The target was a cell division protein from Campylobacteraceae.

Target sequence: MNQNEINDLMYEVSVLLEAVLYFAGVDKKYLRKAAEVYVEMIDEALDDKDLKGVDEVIEVVKFLKADHPEFFKK

Starting antibody Fv, numbered sequentially along each chain: VH: QVQLVQSGAEVKKPGASVKVSCKAFGYTFTDYYMHWVRQAPGQGLEWVGWINAKKGHTRYAQKFQGRVTMTRDTSISTAYMELSRLRSDDTAVYYCARVPKNGNYEDDSWGQGTMVTVSS VL: DIQMTQSPSSVSASVGDRVTIACQASQYIWFLLNWYQQRPGKAPQLLIYKASKLKSGVPSRFSGSGSGTDFTLTINSLQPEDFATYYCQQYHRFSKTFGGGTKLEIK

This is the structural model for those sequences.
């Protein structure tokens, strides 16, 4: 897979992440910022857990909500 | 003021082990990861691994898996790296580096380095 | 582990020159990239984090750009103190690998 194909695929992944965050309760004005923080905190959220697949994403979103409640709709 | 103070230089023979210490000052030791990075003479930086100071969980670079053990003693705010079955290409300066858990590297700090020399 | 390919391995330049250093990740790392400067005999010092954010106290002649897999450090108007070795480091997931380094030498 060349760099352009990787970048195109990861764009799709990034917008899907924002959609997941939106439906998890993130305010639209914070979607991009919340996605950035999501990827930054994967280590901290998962370092003590043996999770796989979608459970990883669920756990990081839970951690994000606890650590950054200001991103979420009241 | 944040400071990381490492143990002194070591000279070892091939096949031995070395344990380097890194004592932390000026911050809450358990709020951060401690990373270990080495640099052979004239060579680049090489990440060895990290330890979660609070929980003791570790991740090692694949190259060192099976030969490195990272531990810590939270009562004296000290991290340790032990490298076993030493060989001459393990000769390097070994650094500890504090890293925030949330990826905000603005607050990074490095120890002074510990020279480990492996020679027959 | 994510491989970081850094180029060039060395560059000769003069005071006042503009220098560009490249770093490429083997996997998508978003913006999770650091740039370090290391002077001889010293521990590395952080210049840039999150690909483009300048650490406090770092001169504005340093800048970082890129995201995903391709990243660039640019030094505008080189100064004598800038002759050092530069490393990128990815910090996306668990592993925190470095590029091979770029030695910046005075011409």

All structures and binding effects described here were computed, not measured.

The first step combined heavy-chain N102→T with light-chain F31→L and L32→Q. N102 had grazed target E40 and E44, F31 had rested on target E36, V39 and E40, and L32 on V39 and E40. Predicted binding was reduced, so the starting antibody remained the working design. Q32 hydrogen-bonded to the target's V39 backbone, but L31 made no lasting contact, suggesting that the aromatic ring was missed.

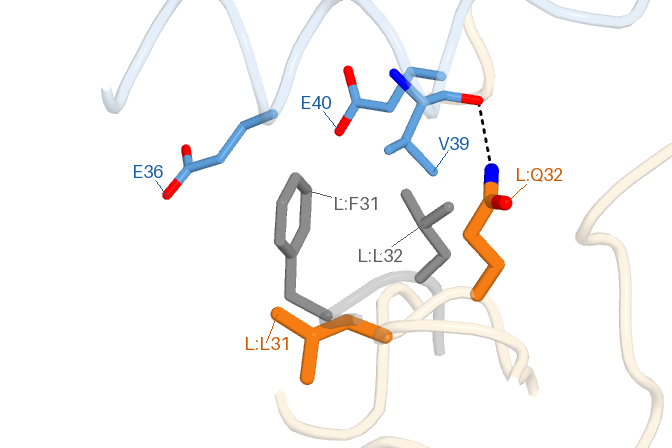
Light-chain L32→Q and F31→L, with old side chains gray, new ones orange, and target E36, V39 and E40 blue. The close-ups each come from a single predicted structure, whose polar contacts are dashed; the text goes by what most predictions agree on, which may be fewer bonds.

Next came light-chain R93→M, F94→Y and K96→R. R93 had touched target I42 and paired with E56, F94 had lain against target D43 and L46, and K96 had paired with D43. The variant ranked lower and was dropped. It could not be placed reliably on the target, leaving the cause unclear.

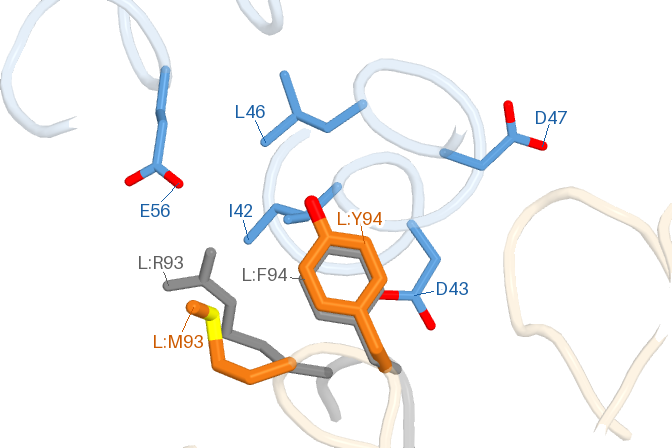
Light-chain F94→Y and R93→M near target I42, D43, L46 and E56.

Heavy-chain K101→N joined light-chain F31→K and K50→Q. K101 had touched target E44, F31 had covered the target helix around V39, and K50 had formed a salt bridge with target E40. This was expected to be a weaker binder and was set aside, with no dependable structure to show why.

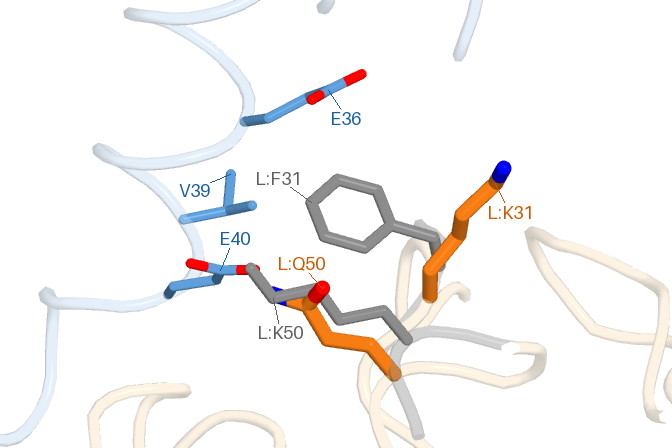
Light-chain F31→K and K50→Q beside target E36, V39 and E40.

Light-chain Y28→H, W30→G and R93→P followed. Y28 had contacted target M10, W30 target M10, S14 and V39, and R93 target I42 and E56. Predicted binding fell sharply, and the working design stood. The pose was uncertain, but glycine removes a large nonpolar surface and proline constrains a loop, so either could have hurt.

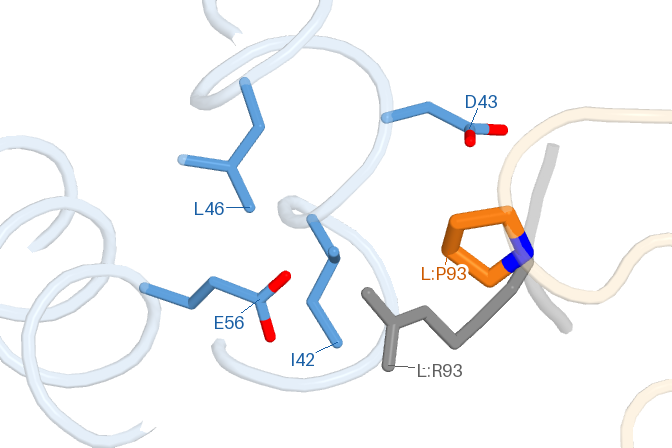
Light-chain R93→P with target I42, D43, L46 and E56.

Another step made heavy-chain N102→Y with light-chain W30→T and R93→F. N102 had only skimmed the target, whereas W30 had covered its M10 patch and R93 had paired with its E56. The design ranked far lower and was discarded. No reliable pose emerged, though losing the tryptophan or the positive charge was a plausible cause.

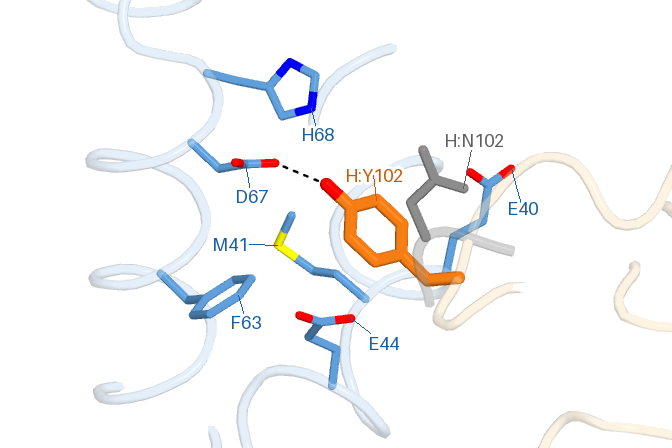
Heavy-chain N102→Y near target E40, E44 and D67.

Heavy-chain H57→R was tried with light-chain L32→N and K96→H. H57 had leaned on target D48, L32 on target V39 and E40, and K96 had bridged to target D43. Predicted binding was greatly reduced, and nothing was kept. Without a trustworthy pose, loss of that salt bridge was only a possible explanation.

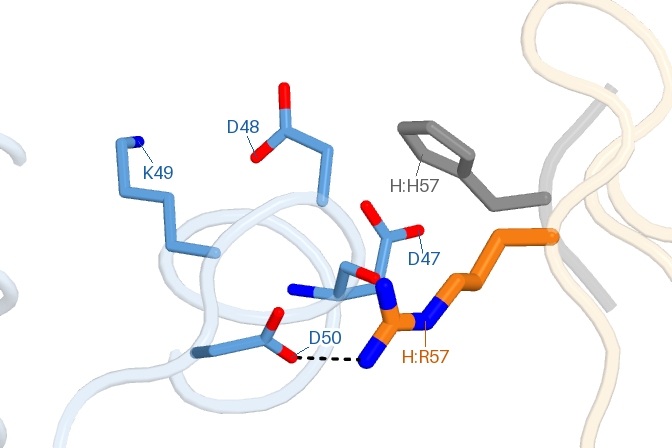
Heavy-chain H57→R beside target D47, D48, K49 and D50.

The heavy chain then received H57→N, K101→M and N102→R. H57 had touched target D48 and K101 target E44, while N102 had brushed target E40 and E44. Predicted binding improved, and this became the working design. N57 hydrogen-bonded to the side chain and backbone of target D47, M101 still touched E44, and R102 formed salt bridges with target E44 and D67. The added polar contacts probably suited this acidic surface, although no substitution was tested alone.

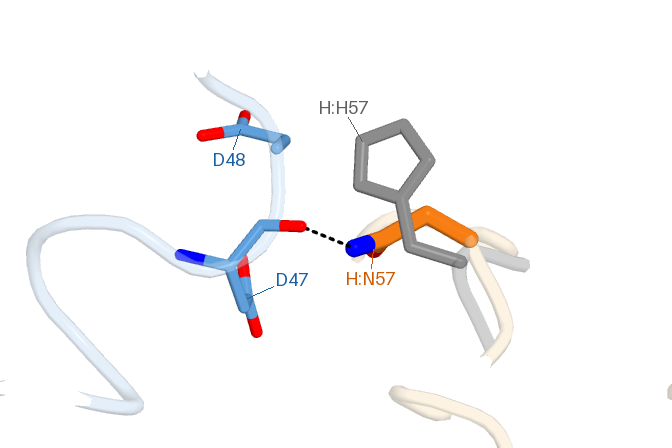
Heavy-chain H57→N with target D47 and D48.

Heavy-chain K55→H and N57→Y replaced a lysine that paired with target D47 and D48 and the asparagine bonded to D47. The result ranked lower and was not retained. H55 lost steady contact, and Y57 lay against D47 and D48 without hydrogen bonds. Bulk was apparently a poor substitute for polar partners here.

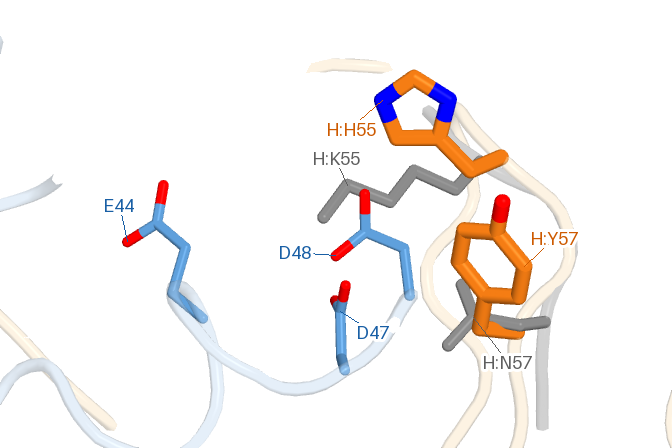
Heavy-chain N57→Y and K55→H near target E44, D47 and D48.

Heavy-chain W50→K came with light-chain H92→L and R93→K. W50 had rested on target D47, H92 had made no lasting contact, and R93 had bonded to target D43 and E56. Expected to be a stronger binder, this variant became the working design. Heavy-chain K50 formed salt bridges with target D43 and D47. Light-chain K93 kept the E56 pairing and lay against target I42 and D43, which L92 grazed. Elsewhere, heavy-chain R59 gained hydrogen bonds to the target backbone, while heavy-chain Y33, N52 and K55 lost bonds to D47. Placing a positive charge between aspartates may have outweighed those losses, but its share could not be isolated.

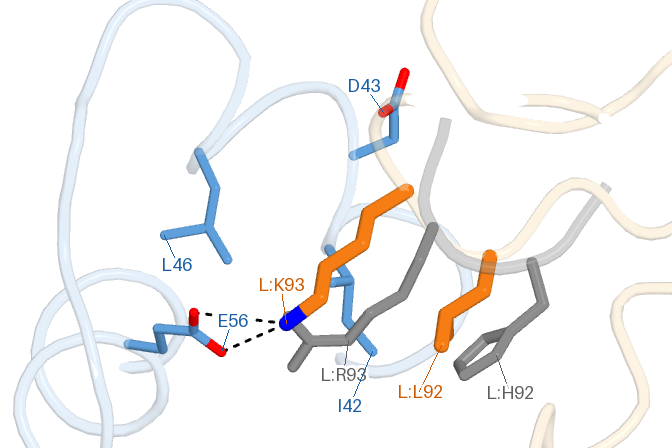
Light-chain R93→K and H92→L beside target I42, D43, L46 and E56.

The next substitutions were light-chain Y28→I and F94→Y. Y28 had touched target M10 and V13, while F94 had contacted target L46 and bonded through its own backbone to D43. The pair ranked higher and was carried forward. I28 settled against target L9 and M10. Y94 kept the old contacts and added hydrogen bonds to target E56 and the L51 backbone. The new hydroxyl, the altered nonpolar fit, or both could have helped.

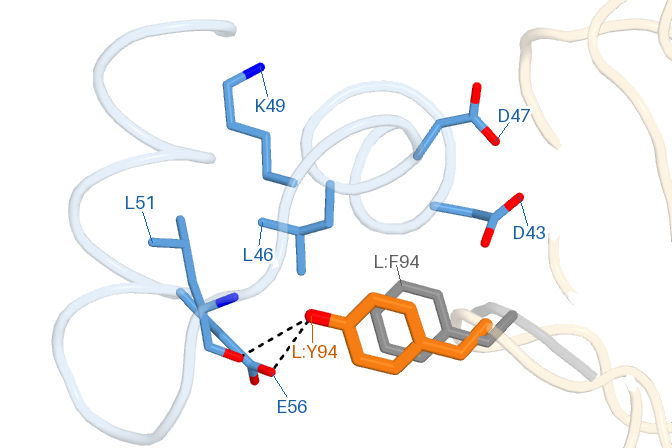
Light-chain F94→Y among target D43, L46, L51 and E56.

Light-chain L32→V and K50→E changed a contact with target V39 and a salt bridge with target E40, respectively. Predicted binding was reduced, so neither stayed. The shorter V32 scarcely reached V39, and E50 sat close to target E36 and E40, where like charges probably repelled.

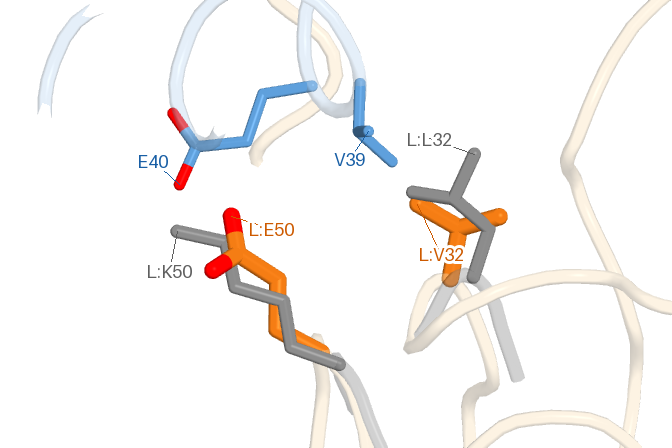
Light-chain K50→E and L32→V with target V39 and E40.

Light-chain K93→Q and Y94→K altered residues that both bonded to target E56, with Y94 also contacting target D43, L46 and L51. This design ranked far lower and was dropped. Q93 lay against target I42 and D43, while K94 kept only its backbone bond to D43. Shifting the lysine along the loop seemingly could not replace the E56 bonds or the ring.

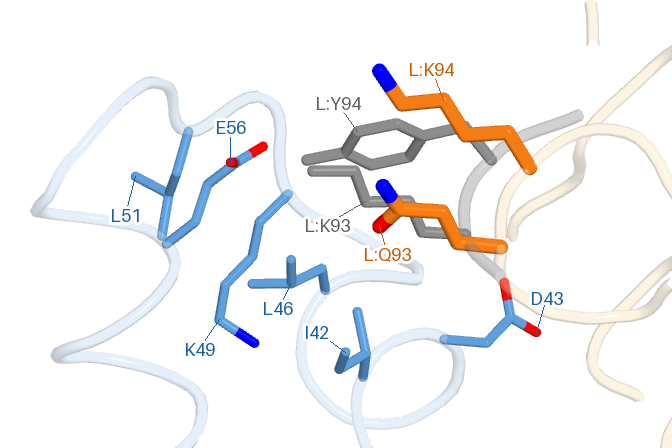
Light-chain Y94→K and K93→Q near target I42, D43, L46 and E56.

Heavy-chain Y33→T and R59→K accompanied light-chain F31→G. Y33 had touched target D47, and F31 target E36, V39 and E40. R59 had bonded to the target backbone at L46, D47 and K49 and paired with D50. A much weaker binder was predicted, and the working design was retained. T33 and G31 lost contact, and K59 only skimmed the loop. Lysine probably could not reproduce arginine's spread of hydrogen bonds, though the missing rings may have mattered as much.

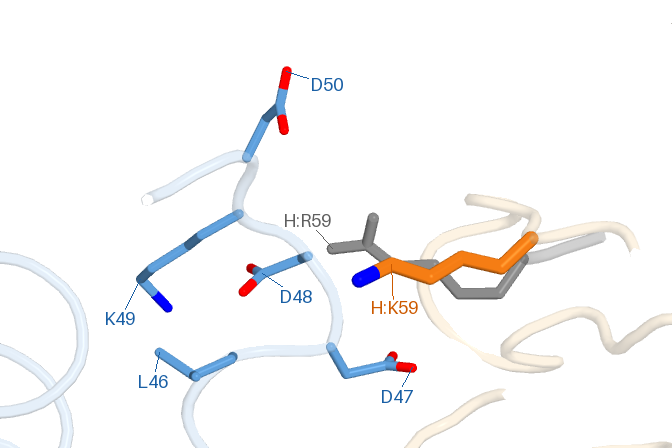
Heavy-chain R59→K beside target L46, D47, K49 and D50.

Heavy-chain N52→I was combined with light-chain L92→Q and Y94→R. N52 had grazed target D47 and L92 target I42 and D43, while Y94 had engaged target D43, L46, L51 and E56. Predicted binding dropped steeply, and the set was discarded. I52 touched target D47 and D48, and R94 paired with D47, but the tyrosine's contacts vanished, as did heavy-chain N57's hydrogen bonds. Extra salt bridging apparently did not compensate.

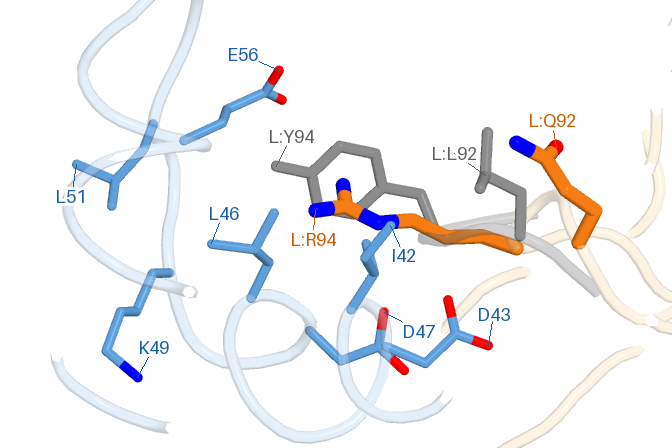
Light-chain Y94→R and L92→Q with target D43, L46, D47 and E56.

Heavy-chain K50→W and N57→H, with light-chain I28→Y, restored starting residues. K50 had paired with target D43 and D47, N57 had bonded to D47, and I28 had touched target L9 and M10. The variant ranked far lower and was not kept. W50 and H57 merely rested on target D47 and D48, and Y28 returned to target M10 and V13. The lost polar bonds were a likely cause.

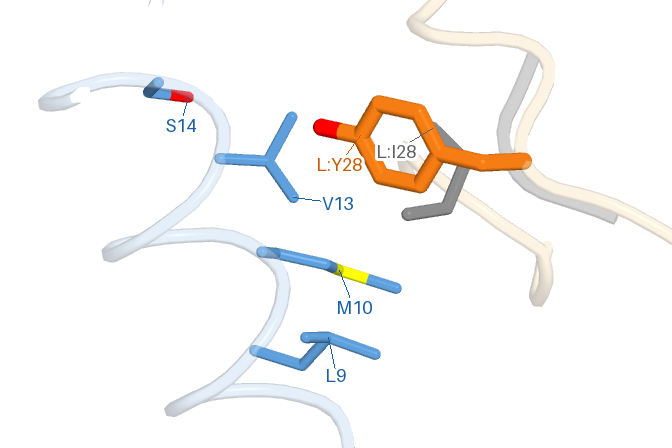
Light-chain I28→Y near target L9, M10, V13 and S14.

Heavy-chain N52→D went in with light-chain W30→Y and K50→R. N52 had brushed target D47, W30 had spanned target M10, V13, S14, L17 and V39, and K50 had paired with target E40. Predicted binding was greatly reduced, leaving the working design in place. The pose was unreliable, so a smaller ring and an acid near D47 were only suspects.

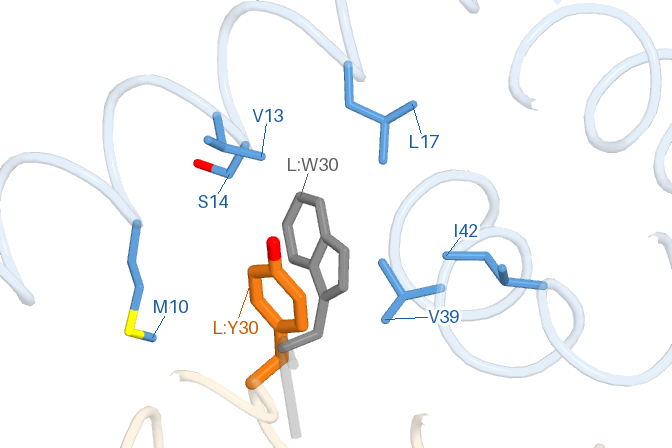
Light-chain W30→Y among target M10, V13, S14, L17 and V39.

Heavy-chain R59→N was tested with light-chain L92→I and K93→G. R59 had held the target's L46 to D50 stretch, L92 had grazed target I42 and D43, and K93 had contacted target I42 and E56. This was expected to bind much more weakly and was set aside. N59 bonded only to the D47 backbone, I92 brushed target V39, and G93 made no steady contact. Light-chain Y94 also lost most of its contacts, perhaps because glycine loosened the loop.

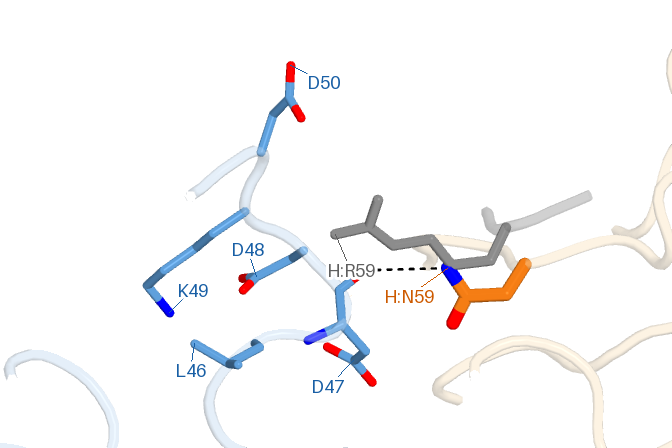
Heavy-chain R59→N beside target L46, D47, K49 and D50.

Heavy-chain N52→S and N57→R replaced one asparagine that skimmed target D47 and another that hydrogen-bonded to it. The pair ranked lower and was dropped. S52 remained marginal, and R57 touched target D48 without a salt bridge, suggesting that asparagine's fit mattered more than added charge.

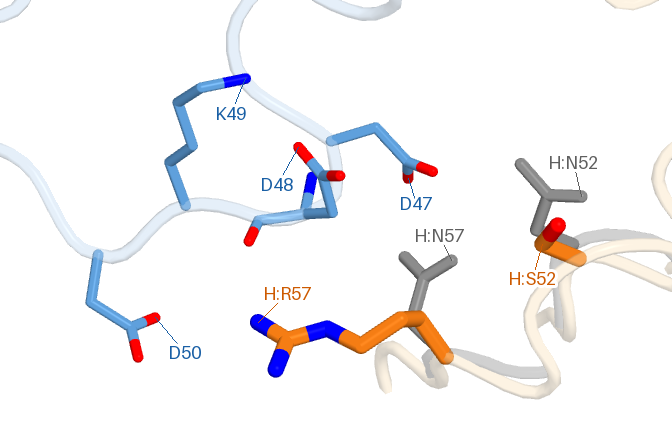
Heavy-chain N57→R and N52→S near target D47, D48, K49 and D50.

The best design overall ranked far higher than the start. It carried heavy-chain W50→K, H57→N, K101→M and N102→R, and light-chain Y28→I, H92→L, R93→K and F94→Y.

Final sequence: VH: QVQLVQSGAEVKKPGASVKVSCKAFGYTFTDYYMHWVRQAPGQGLEWVGKINAKKGNTRYAQKFQGRVTMTRDTSISTAYMELSRLRSDDTAVYYCARVPMRGNYEDDSWGQGTMVTVSS VL: DIQMTQSPSSVSASVGDRVTIACQASQIIWFLLNWYQQRPGKAPQLLIYKASKLKSGVPSRFSGSGSGTDFTLTINSLQPEDFATYYCQQYLKYSKTFGGGTKLEIK

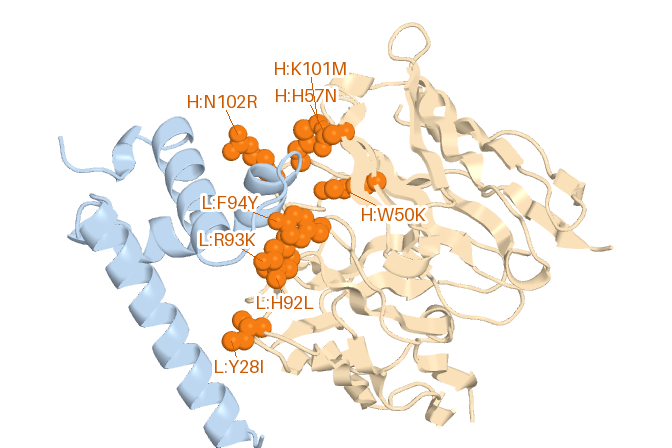
The final complex, with the target pale blue, the binder pale orange, and side chains that differ from the start as orange spheres.

The predictions favored well-placed positive charges against this acidic target. In the heavy chain, K50 met target D43 and D47, K55 met D48, and R102 met E44 and D67. In the light chain, K50, K93 and K96 met target E40, E56 and D43, respectively. Around the target's D47 to L51 stretch, they favored side chains able to hydrogen-bond to its backbone: heavy-chain N57 and R59, and light-chain Y94. The target's helical surface around M10 and V39 was best matched by nonpolar light-chain I28 and L32 and aromatic W30 and F31.

Designs ranked lower when they shrank those rings, put an acid opposite target E40, or traded the hydrogen-bonding residues away, even for lysine or arginine. Because substitutions always came in groups, these preferences were inferred from combinations. Light-chain F94→Y, for example, appeared in both a discarded variant and the best design.